Substitutions in a minibinder against a bacterial nucleotidyltransferase domain protein

The target is a bacterial polymerase beta nucleotidyltransferase domain-containing protein, or possibly a single domain of it. Its site combines an exposed, partly hydrophobic helix with neighbouring strands and loops rich in acidic side chains. All structures and outcomes here are computed with a structure prediction model, and real binding may differ.

Target sequence: MGPGFSTQLLDGVLERERAEREGRRIQLIKKVFAAIARLAQEILFEEAYLFGSIVKTQRFSKGSDVDIGFVGLRDEDFFKAMSFISREIGVEVDVIQLEGHRLEARVKREGLKWKRKV

Starting binder, 63 residues: PPDEEKVEAKYNRVFSDMRILAARRAGRKTVEDQLRQYLDQVPDLNPYAREVKARVREFLAAA

Computed backbone of the complex, before any changes:
Amino acid sequence: MGPGFSTQLLDGVLERERAEREGRRIQLIKKVFAAIARLAQEILFEEAYLFGSIVKTQRFSKGSDVDIGFVGLRDEDFFKAMSFISREIGVEVDVIQLEGHRLEARVKREGLKWKRKV
Amino acid sequence: PPDEEKVEAKYNRVFSDMRILAARRAGRKTVEDQLRQYLDQVPDLNPYAREVKARVREFLAAA
């Protein structure tokens, strides 16, 4: 295998891996939104946002947590939200309650908002 | 073995979240109570999260 073959093959492998990683990220976003919709049938909250690496192209890796911010999530429902979603999607979830959180403005501006279907 | 920086960052995040939650509960639940709920209810779906839970268990055992 000459240098040109090695370079071309490696570039093609890296591009395919990037595309597959992006596909997995986008599918996971869909799973997270579905899990949030099911959670909404069991607990009260007003809004939910995805943020962090899950919403950034090429930043979500194996071992990354899914970050979710809630508006109106009650304290007694904090662990239920975290555990329910993580079990549904098979990935660990971090939850924040956005009211007064230092990230509130950024998450509301830059996050991907869950849309409640009526 | 899991990356120590990622483990420590997650561990510190867990404690920070539990302190915030305990403060919101106005003393009804301690940080230790919140950590026990975390261990019991939150799944650890990867090796670094399993290591974080191990450190939380060590903390609680020493308390």
């Amino acid at each position: 295998m000459g240098p040109g073959f090695s370079t071309q093959l490696l570039d093609g492998v890296l591009e395919r891996e990037r595309a597959e990683r992006e596909g997995r990220r986008i599918q996971l976003i869909k799973k997270v939104f579905a899990a949030i919709a099911r959670l909404a049938q069991e607990i009260l909250f007003e809004e939910a946002y995805l943020f962090g690496s899950i919403v950034k192209t090429q930043r979500f890796s194996k071992g990354s947590d899914v970050d979710i911010g809630f508006v109106g999530l009650r304290d007694e429902d904090f662990f239920k939200a975290m555990s329910f979603i993580s079990r549904e999607i098979g990935v660990e979830v971090d939850v924040i309650q956005l009211e007064g959180h230092r990230l509130e403005a950024r998450v509301k501006r830059e996050g991907l908002k869950w849309k409640r279907k009526v | 073995p899991p990356d120590e920086e990622k483990v420590e960052a997650k561990y510190n995040r867990v404690f920070s979240d539990m302190r915030i939650l305990a403060a919101r509960r106005a003393g009804r639940k301690t940080v230790e109570d919140q950590l026990r709920q975390y261990l019991d209810q939150v799944p650890d779906l990867n090796p670094y999260a399993r290591e974080v839970k191990a450190r939380v268990r060590e903390f609680l055992a020493a308390a």

At the start, the binder's first helix presents Lys10 and Arg13 to the target's acidic patch, Met18 and Leu21 to target Phe78 and Phe79, and Arg24 to target Asp75. Its second helix and the following loop run along the target helix, with binder Leu45 at the far end. This design is the first running best.

Round 1 is M18E. Binding after this substitution is predicted to be weaker. Binder Met18 lies against the rings of target Phe78 and Phe79, whereas the glutamate variant cannot be placed on the target with confidence. The likely cost is that of pushing a charged group, which prefers water, against an aromatic surface.

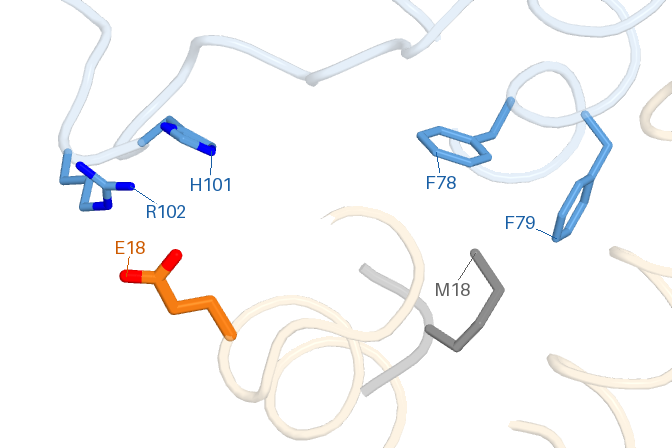
M18E laid onto the earlier design's pose near target Phe78 and Phe79, with the old side chain gray, the new one orange and target residues blue. Each close-up shows one of several predicted models, with close polar atoms joined by dashes; the text counts only contacts that most of the models share.

Round 2 is L45N. Should the binder carry it, its affinity for the target is expected to fall. Leu45, in the loop after the second helix, nestles against target Ser86, Gly90 and Val91 and makes a backbone hydrogen bond to target Glu92. No reliable pose emerges with asparagine, which is probably too polar to replace the leucine's packing.

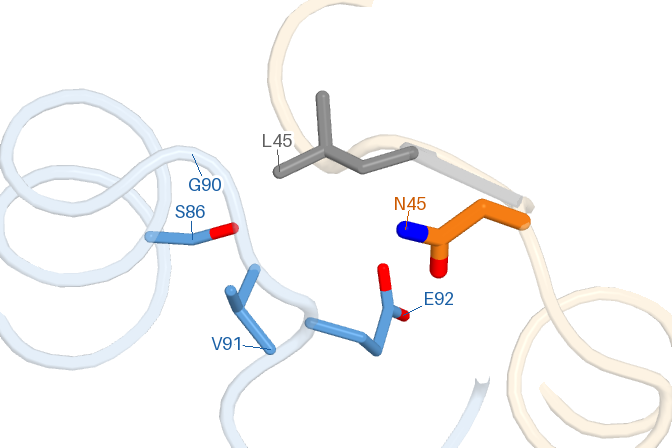
L45N beside target Ser86, Gly90, Val91 and Glu92.

Round 3 is K10N. By the prediction, it may render the binder less potent at binding the target than the running best. Binder Lys10 forms salt bridges with target Asp65 and Asp94, and the variant's placement is uncertain. A short, neutral asparagine cannot form such ion pairs, which plausibly explains the loss.

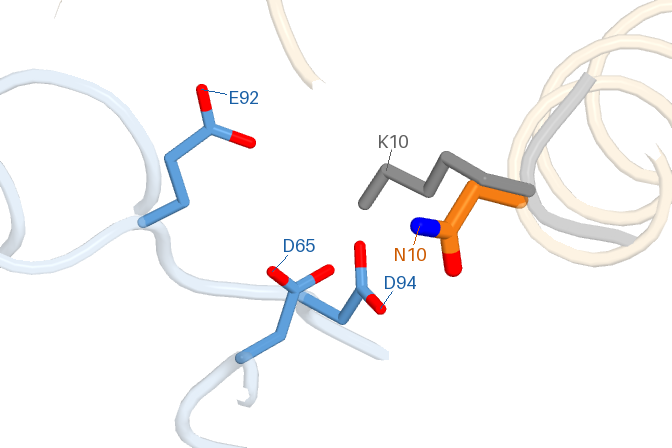
K10N laid onto the earlier design's pose, with target Asp65, Glu92 and Asp94.

Round 4 combines R13Q, Q34Y and N46D. This variant will presumably show weaker binding than the running best, going by the model. Beforehand, binder Arg13 rests on target Asp94 and pairs with its charge. Binder Gln34, in the second helix, only grazes target Phe79, as the binder's loop residue Asn46 does target Gly63 and Glu92. The variant has no dependable pose. Removing a positive charge and adding a negative one near an acidic patch looks unfavorable, but the three effects cannot be separated.

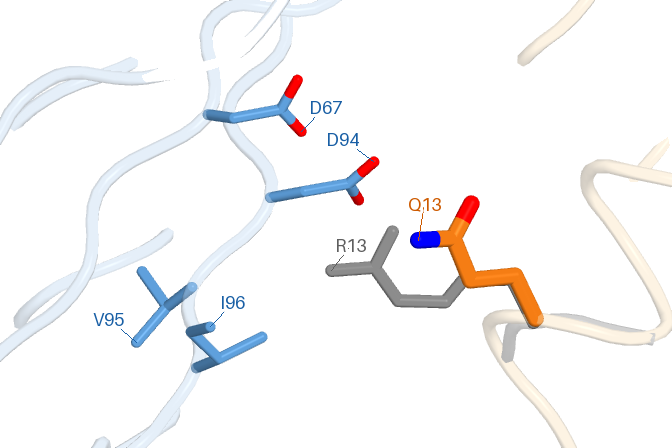
R13Q laid onto the earlier design's pose, with target Asp67, Asp94, Val95 and Ile96.

Round 5 is Y38F. With it, the computed affinity of the binder for the target falls. Tyr38, in the second helix, leans on target Met82, and with phenylalanine the model no longer settles on a clear complex. The ring survives and only the hydroxyl goes, so this packing contact does not explain the result.

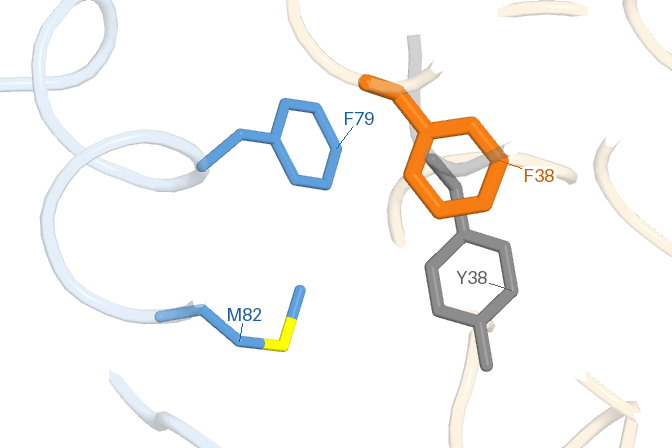
Y38F next to target Phe79 and Met82.

Round 6 is R13M. When it is introduced into the running best, predicted binding declines. Methionine retains a long, flexible chain but cannot reproduce the arginine's salt bridge to target Asp94, and the variant is not placed convincingly. This suggests that length alone is insufficient at binder position 13.

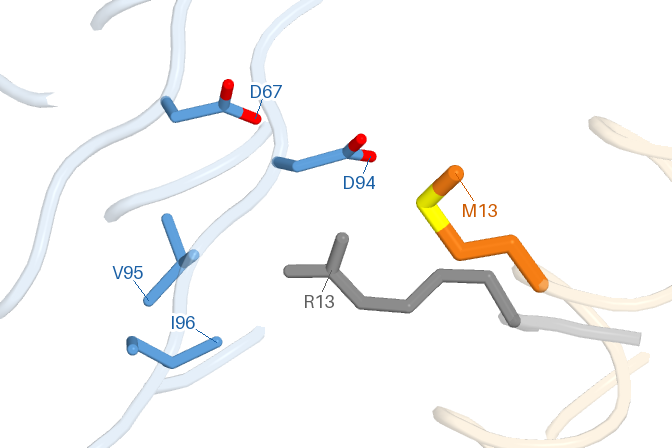
R13M near target Asp67, Asp94, Val95 and Ile96.

Round 7 is Q41T. Modelled binding after this substitution is about the same. Gln41, at the end of the second helix, touches target Phe79. Threonine gives that up and makes backbone hydrogen bonds to target Ser83 and Arg87, while binder Gln34 comes into contact with the Phe79 ring. Gains and losses appear to balance, and the starting design remains the running best.

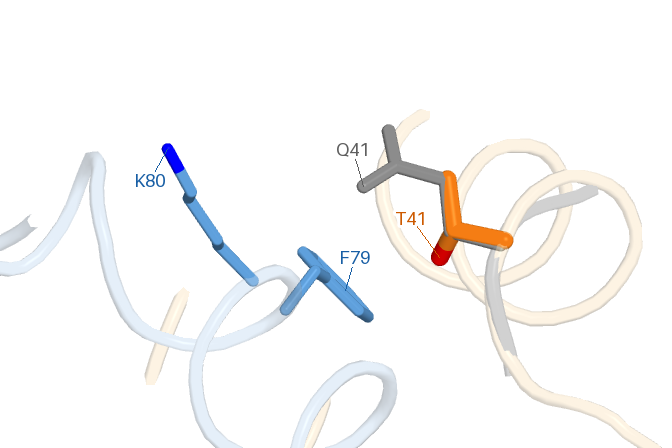
Q41T with target Phe79 and Lys80.

Round 8 is R24D. Should the binder carry it, its predicted affinity will fall. Arg24, late in the first helix, lies along target Asp75 and Gln97 and forms a salt bridge with the former. The variant yields no trustworthy pose. Aspartate shortens the side chain and reverses its charge, probably turning attraction to Asp75 into repulsion.

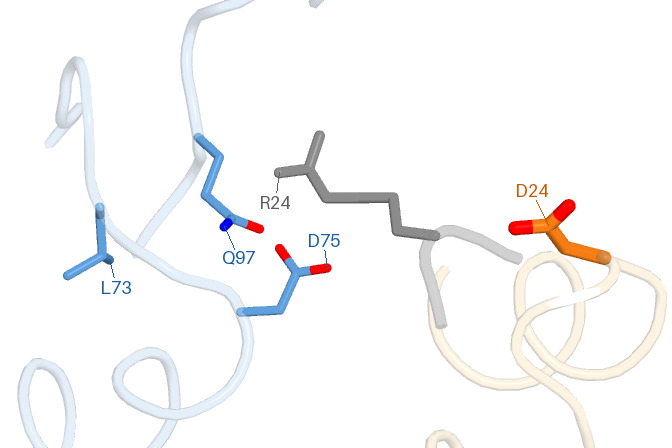
R24D laid onto the earlier design's pose, with target Leu73, Asp75 and Gln97.

Round 9 combines F15M, R25Q and Q41E. Together they are predicted to render the binder far more potent at binding the target than the running best. Position 15, in the first helix, has no lasting target contact as either phenylalanine or methionine. Further along that helix, Gln25 sits against target Asp75, as the arginine did. Binder Glu41 exchanges the glutamine's contact with target Phe79 for a backbone hydrogen bond to target Arg87.

A negative charge may suit the neighbourhood of that arginine, and Met15 may act through the binder's own fold. Still, these modest contact changes do not account for so large a gain, and no single substitution can be credited. All three are carried forward in the new running best.

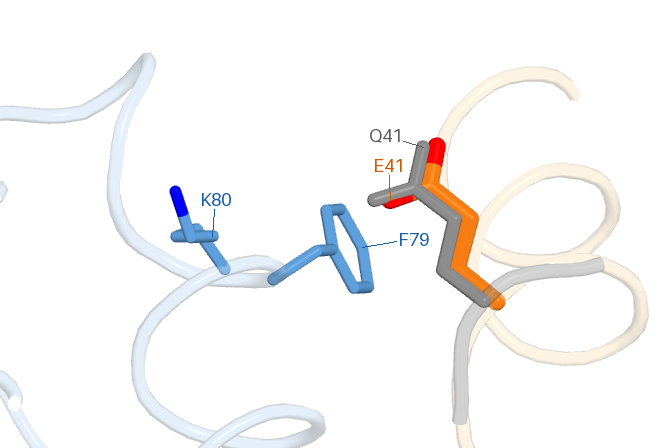
Q41E with target Phe79 and Lys80.

Round 10 is Q34L. With it, the predicted affinity of the binder for the target rises. In the running best, binder Gln34 already lies against target Phe79, and leucine keeps that contact. A hydrocarbon side chain is probably a better partner for the ring than a polar amide. The gain comes even though binder Met18 loses touch with target Phe78, and Q34L is carried forward.

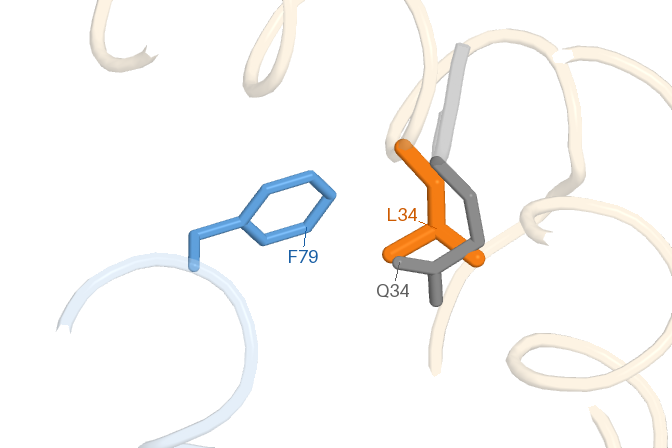
Q34L beside target Phe79.

Round 11 combines K10N, R28K and E41M. When they are introduced into the running best, computed binding declines. Binder Asn10 replaces the lysine's salt bridges to target Asp65 and Asp94 with a hydrogen bond to the backbone of target Gly63. Binder position 28, in a loop, has no stable target contact either way. Binder Met41 rests on target Phe79 and lacks the backbone bond to target Arg87.

Elsewhere, binder Arg13 shifts a salt bridge from target Asp67 to Asp65, and binder Met18 and Tyr48 gain contact with target Phe78 and Gly63, respectively. Binder Leu45 loses its backbone bond to target Glu92. The decline agrees with K10N alone in round 3, though the other substitutions may contribute.

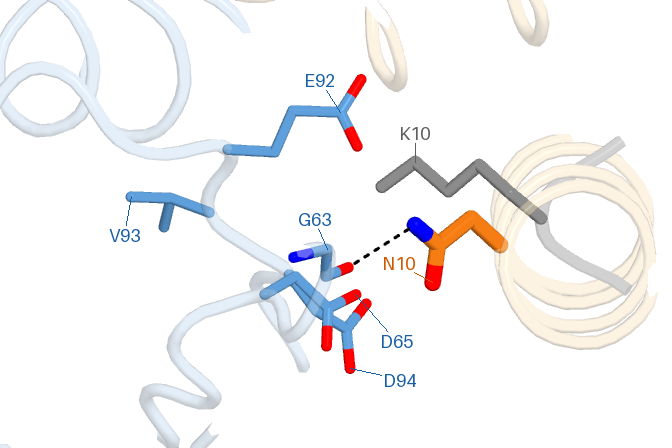
K10N among target Gly63, Asp65, Glu92 and Asp94.

Round 12 is R13L. Binding after this substitution is expected to be weaker. In the running best, binder Arg13 forms salt bridges with target Asp67 and Asp94 and also lies against the latter. Leucine preserves the packing but loses the ion pairs. Together with the methionine result, this points to positive charge as the useful feature here.

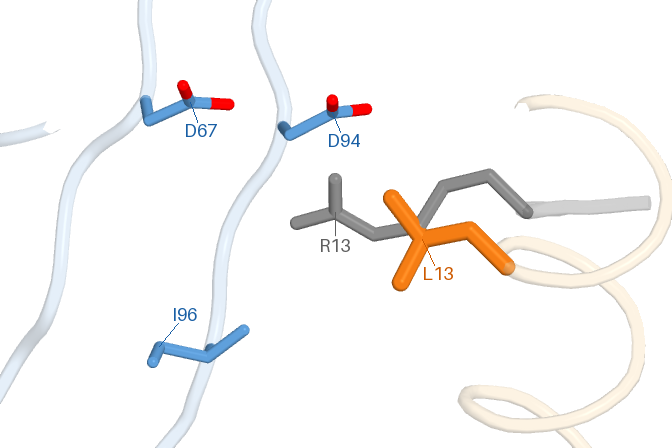
R13L near target Asp67, Asp94 and Ile96.

Round 13 combines R24Q, L34A and L45F. Should the binder carry all three, its modelled affinity will fall sharply. Beforehand, binder Arg24 has a salt bridge to target Asp75 and a hydrogen bond to target Gln97. Binder Leu34 covers target Phe79, and binder Leu45 fits against target Ser86, Gly90 and Val91. Afterwards, no credible arrangement of the complex emerges. A lost charge, a trimmed hydrophobic side chain and a bulkier loop residue could each disturb the interface, and their shares are unknown.

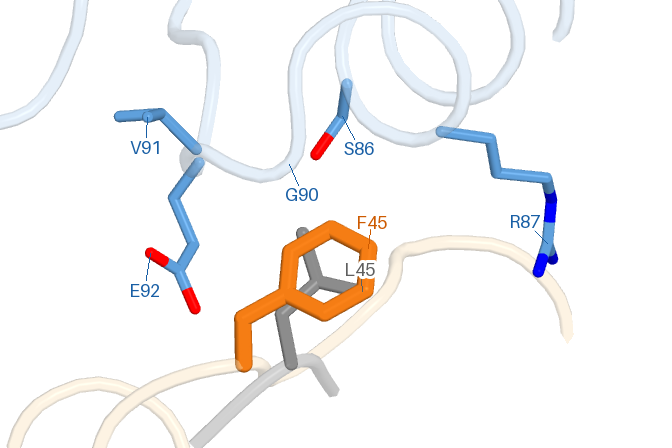
L45F beside target Ser86, Gly90, Val91 and Glu92.

Round 14 is L45Y. This variant is predicted to show binding roughly on par with the running best. Tyrosine keeps the leucine's contacts with target Gly90 and Val91 and its backbone bond to target Glu92, and it lies against Glu92 in place of Ser86. Binder Asn46 gains hydrogen bonds to target Glu92, while binder Tyr38 parts from target Met82. The position seems to have room for a ring, which cautions against blaming phenylalanine alone in round 13. Leucine stays in the running best.

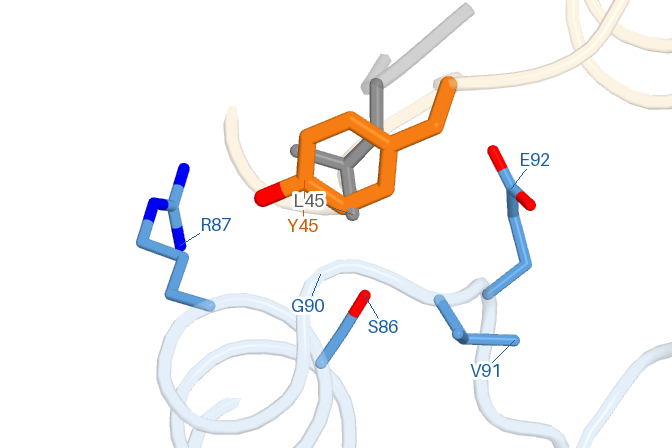
L45Y beside target Ser86, Gly90, Val91 and Glu92.

Round 15 is Y48N. With it, the expected affinity of the binder for the target rises. Tyr48, in the third helix, only brushes target Gly63 and Asp65 in the running best, and asparagine makes no persistent target contact. Binder Lys10, however, gains a salt bridge to target Glu92. Removing the bulky ring may let the lysine engage the acidic patch more fully. Y48N is carried forward.

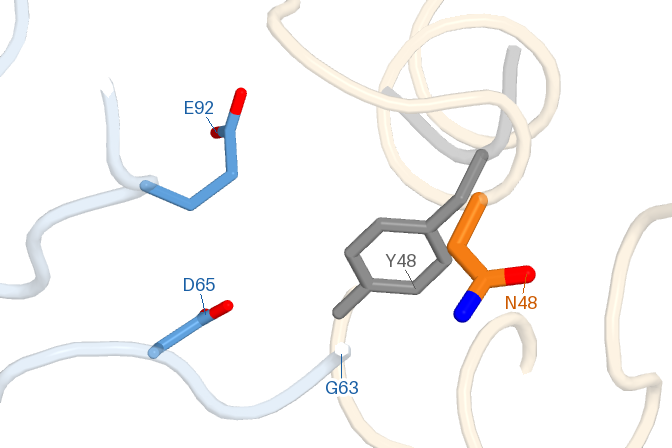
Y48N near target Gly63, Asp65 and Glu92.

Round 16 combines L21K, L34Q and E41Q. When they are introduced into the running best, predicted binding declines. Binder Leu21 sits against target Asp75, Phe78 and Phe79, while lysine stays on the rings and hydrogen bonds to the backbone of Asp75. Binder Gln34 scarcely reaches target Phe79, which the leucine covered. Binder Gln41 returns to that ring, with a backbone bond to target Ser83 instead of Arg87.

Elsewhere, binder Met18 regains target Phe78, and binder Arg24 gains a hydrogen bond to the backbone of target Glu99 but no longer lies against target Asp75. Undoing the favorable Q34L probably contributes to the decline, and a charge beside the rings may also be costly, but this variant isolates neither effect.

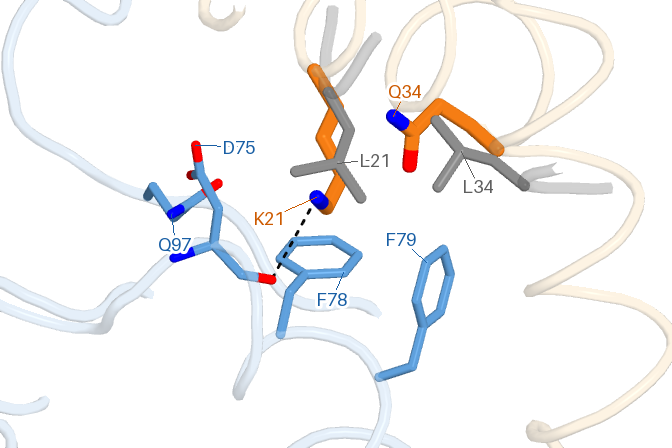
L21K and L34Q with target Asp75, Phe78, Phe79 and Gln97.

The overall best is the design from round 15, which carries F15M, R25Q, Q34L, Q41E and Y48N. It is predicted to bind far better than the start, and its interface is modelled with confidence.

Final binder: PPDEEKVEAKYNRVMSDMRILAARQAGRKTVEDLLRQYLDEVPDLNPNAREVKARVREFLAAA

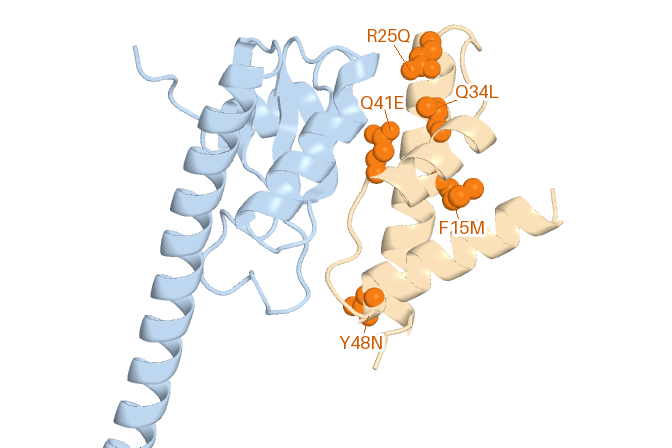
The whole final complex, with the target pale blue, the binder pale orange and side chains that differ from the start as orange spheres.

The predictions favor a binder that meets this target's acidic residues with long, positively charged side chains. In the final design, binder Lys10 pairs with target Asp65, Glu92 and Asp94, binder Arg13 with target Asp65 and Asp94, and binder Arg24 with target Asp75. On the target helix, they favor hydrophobic cover for Phe78, Phe79 and Met82, supplied by binder Met18, Leu21, Leu34, Tyr38 and Val42. Binder position 45 appears to need a sizeable side chain that can pack against target Gly90 and Val91, with leucine and tyrosine about equal. Asparagine is preferred to tyrosine at binder position 48, while binder Met15, Gln25 and Glu41 are supported only as a set.

The predictions argue against neutral replacements at binder positions 10 and 13, acidic ones at 18 and 24, a small polar residue at 45, and removal of the tyrosine hydroxyl at 38.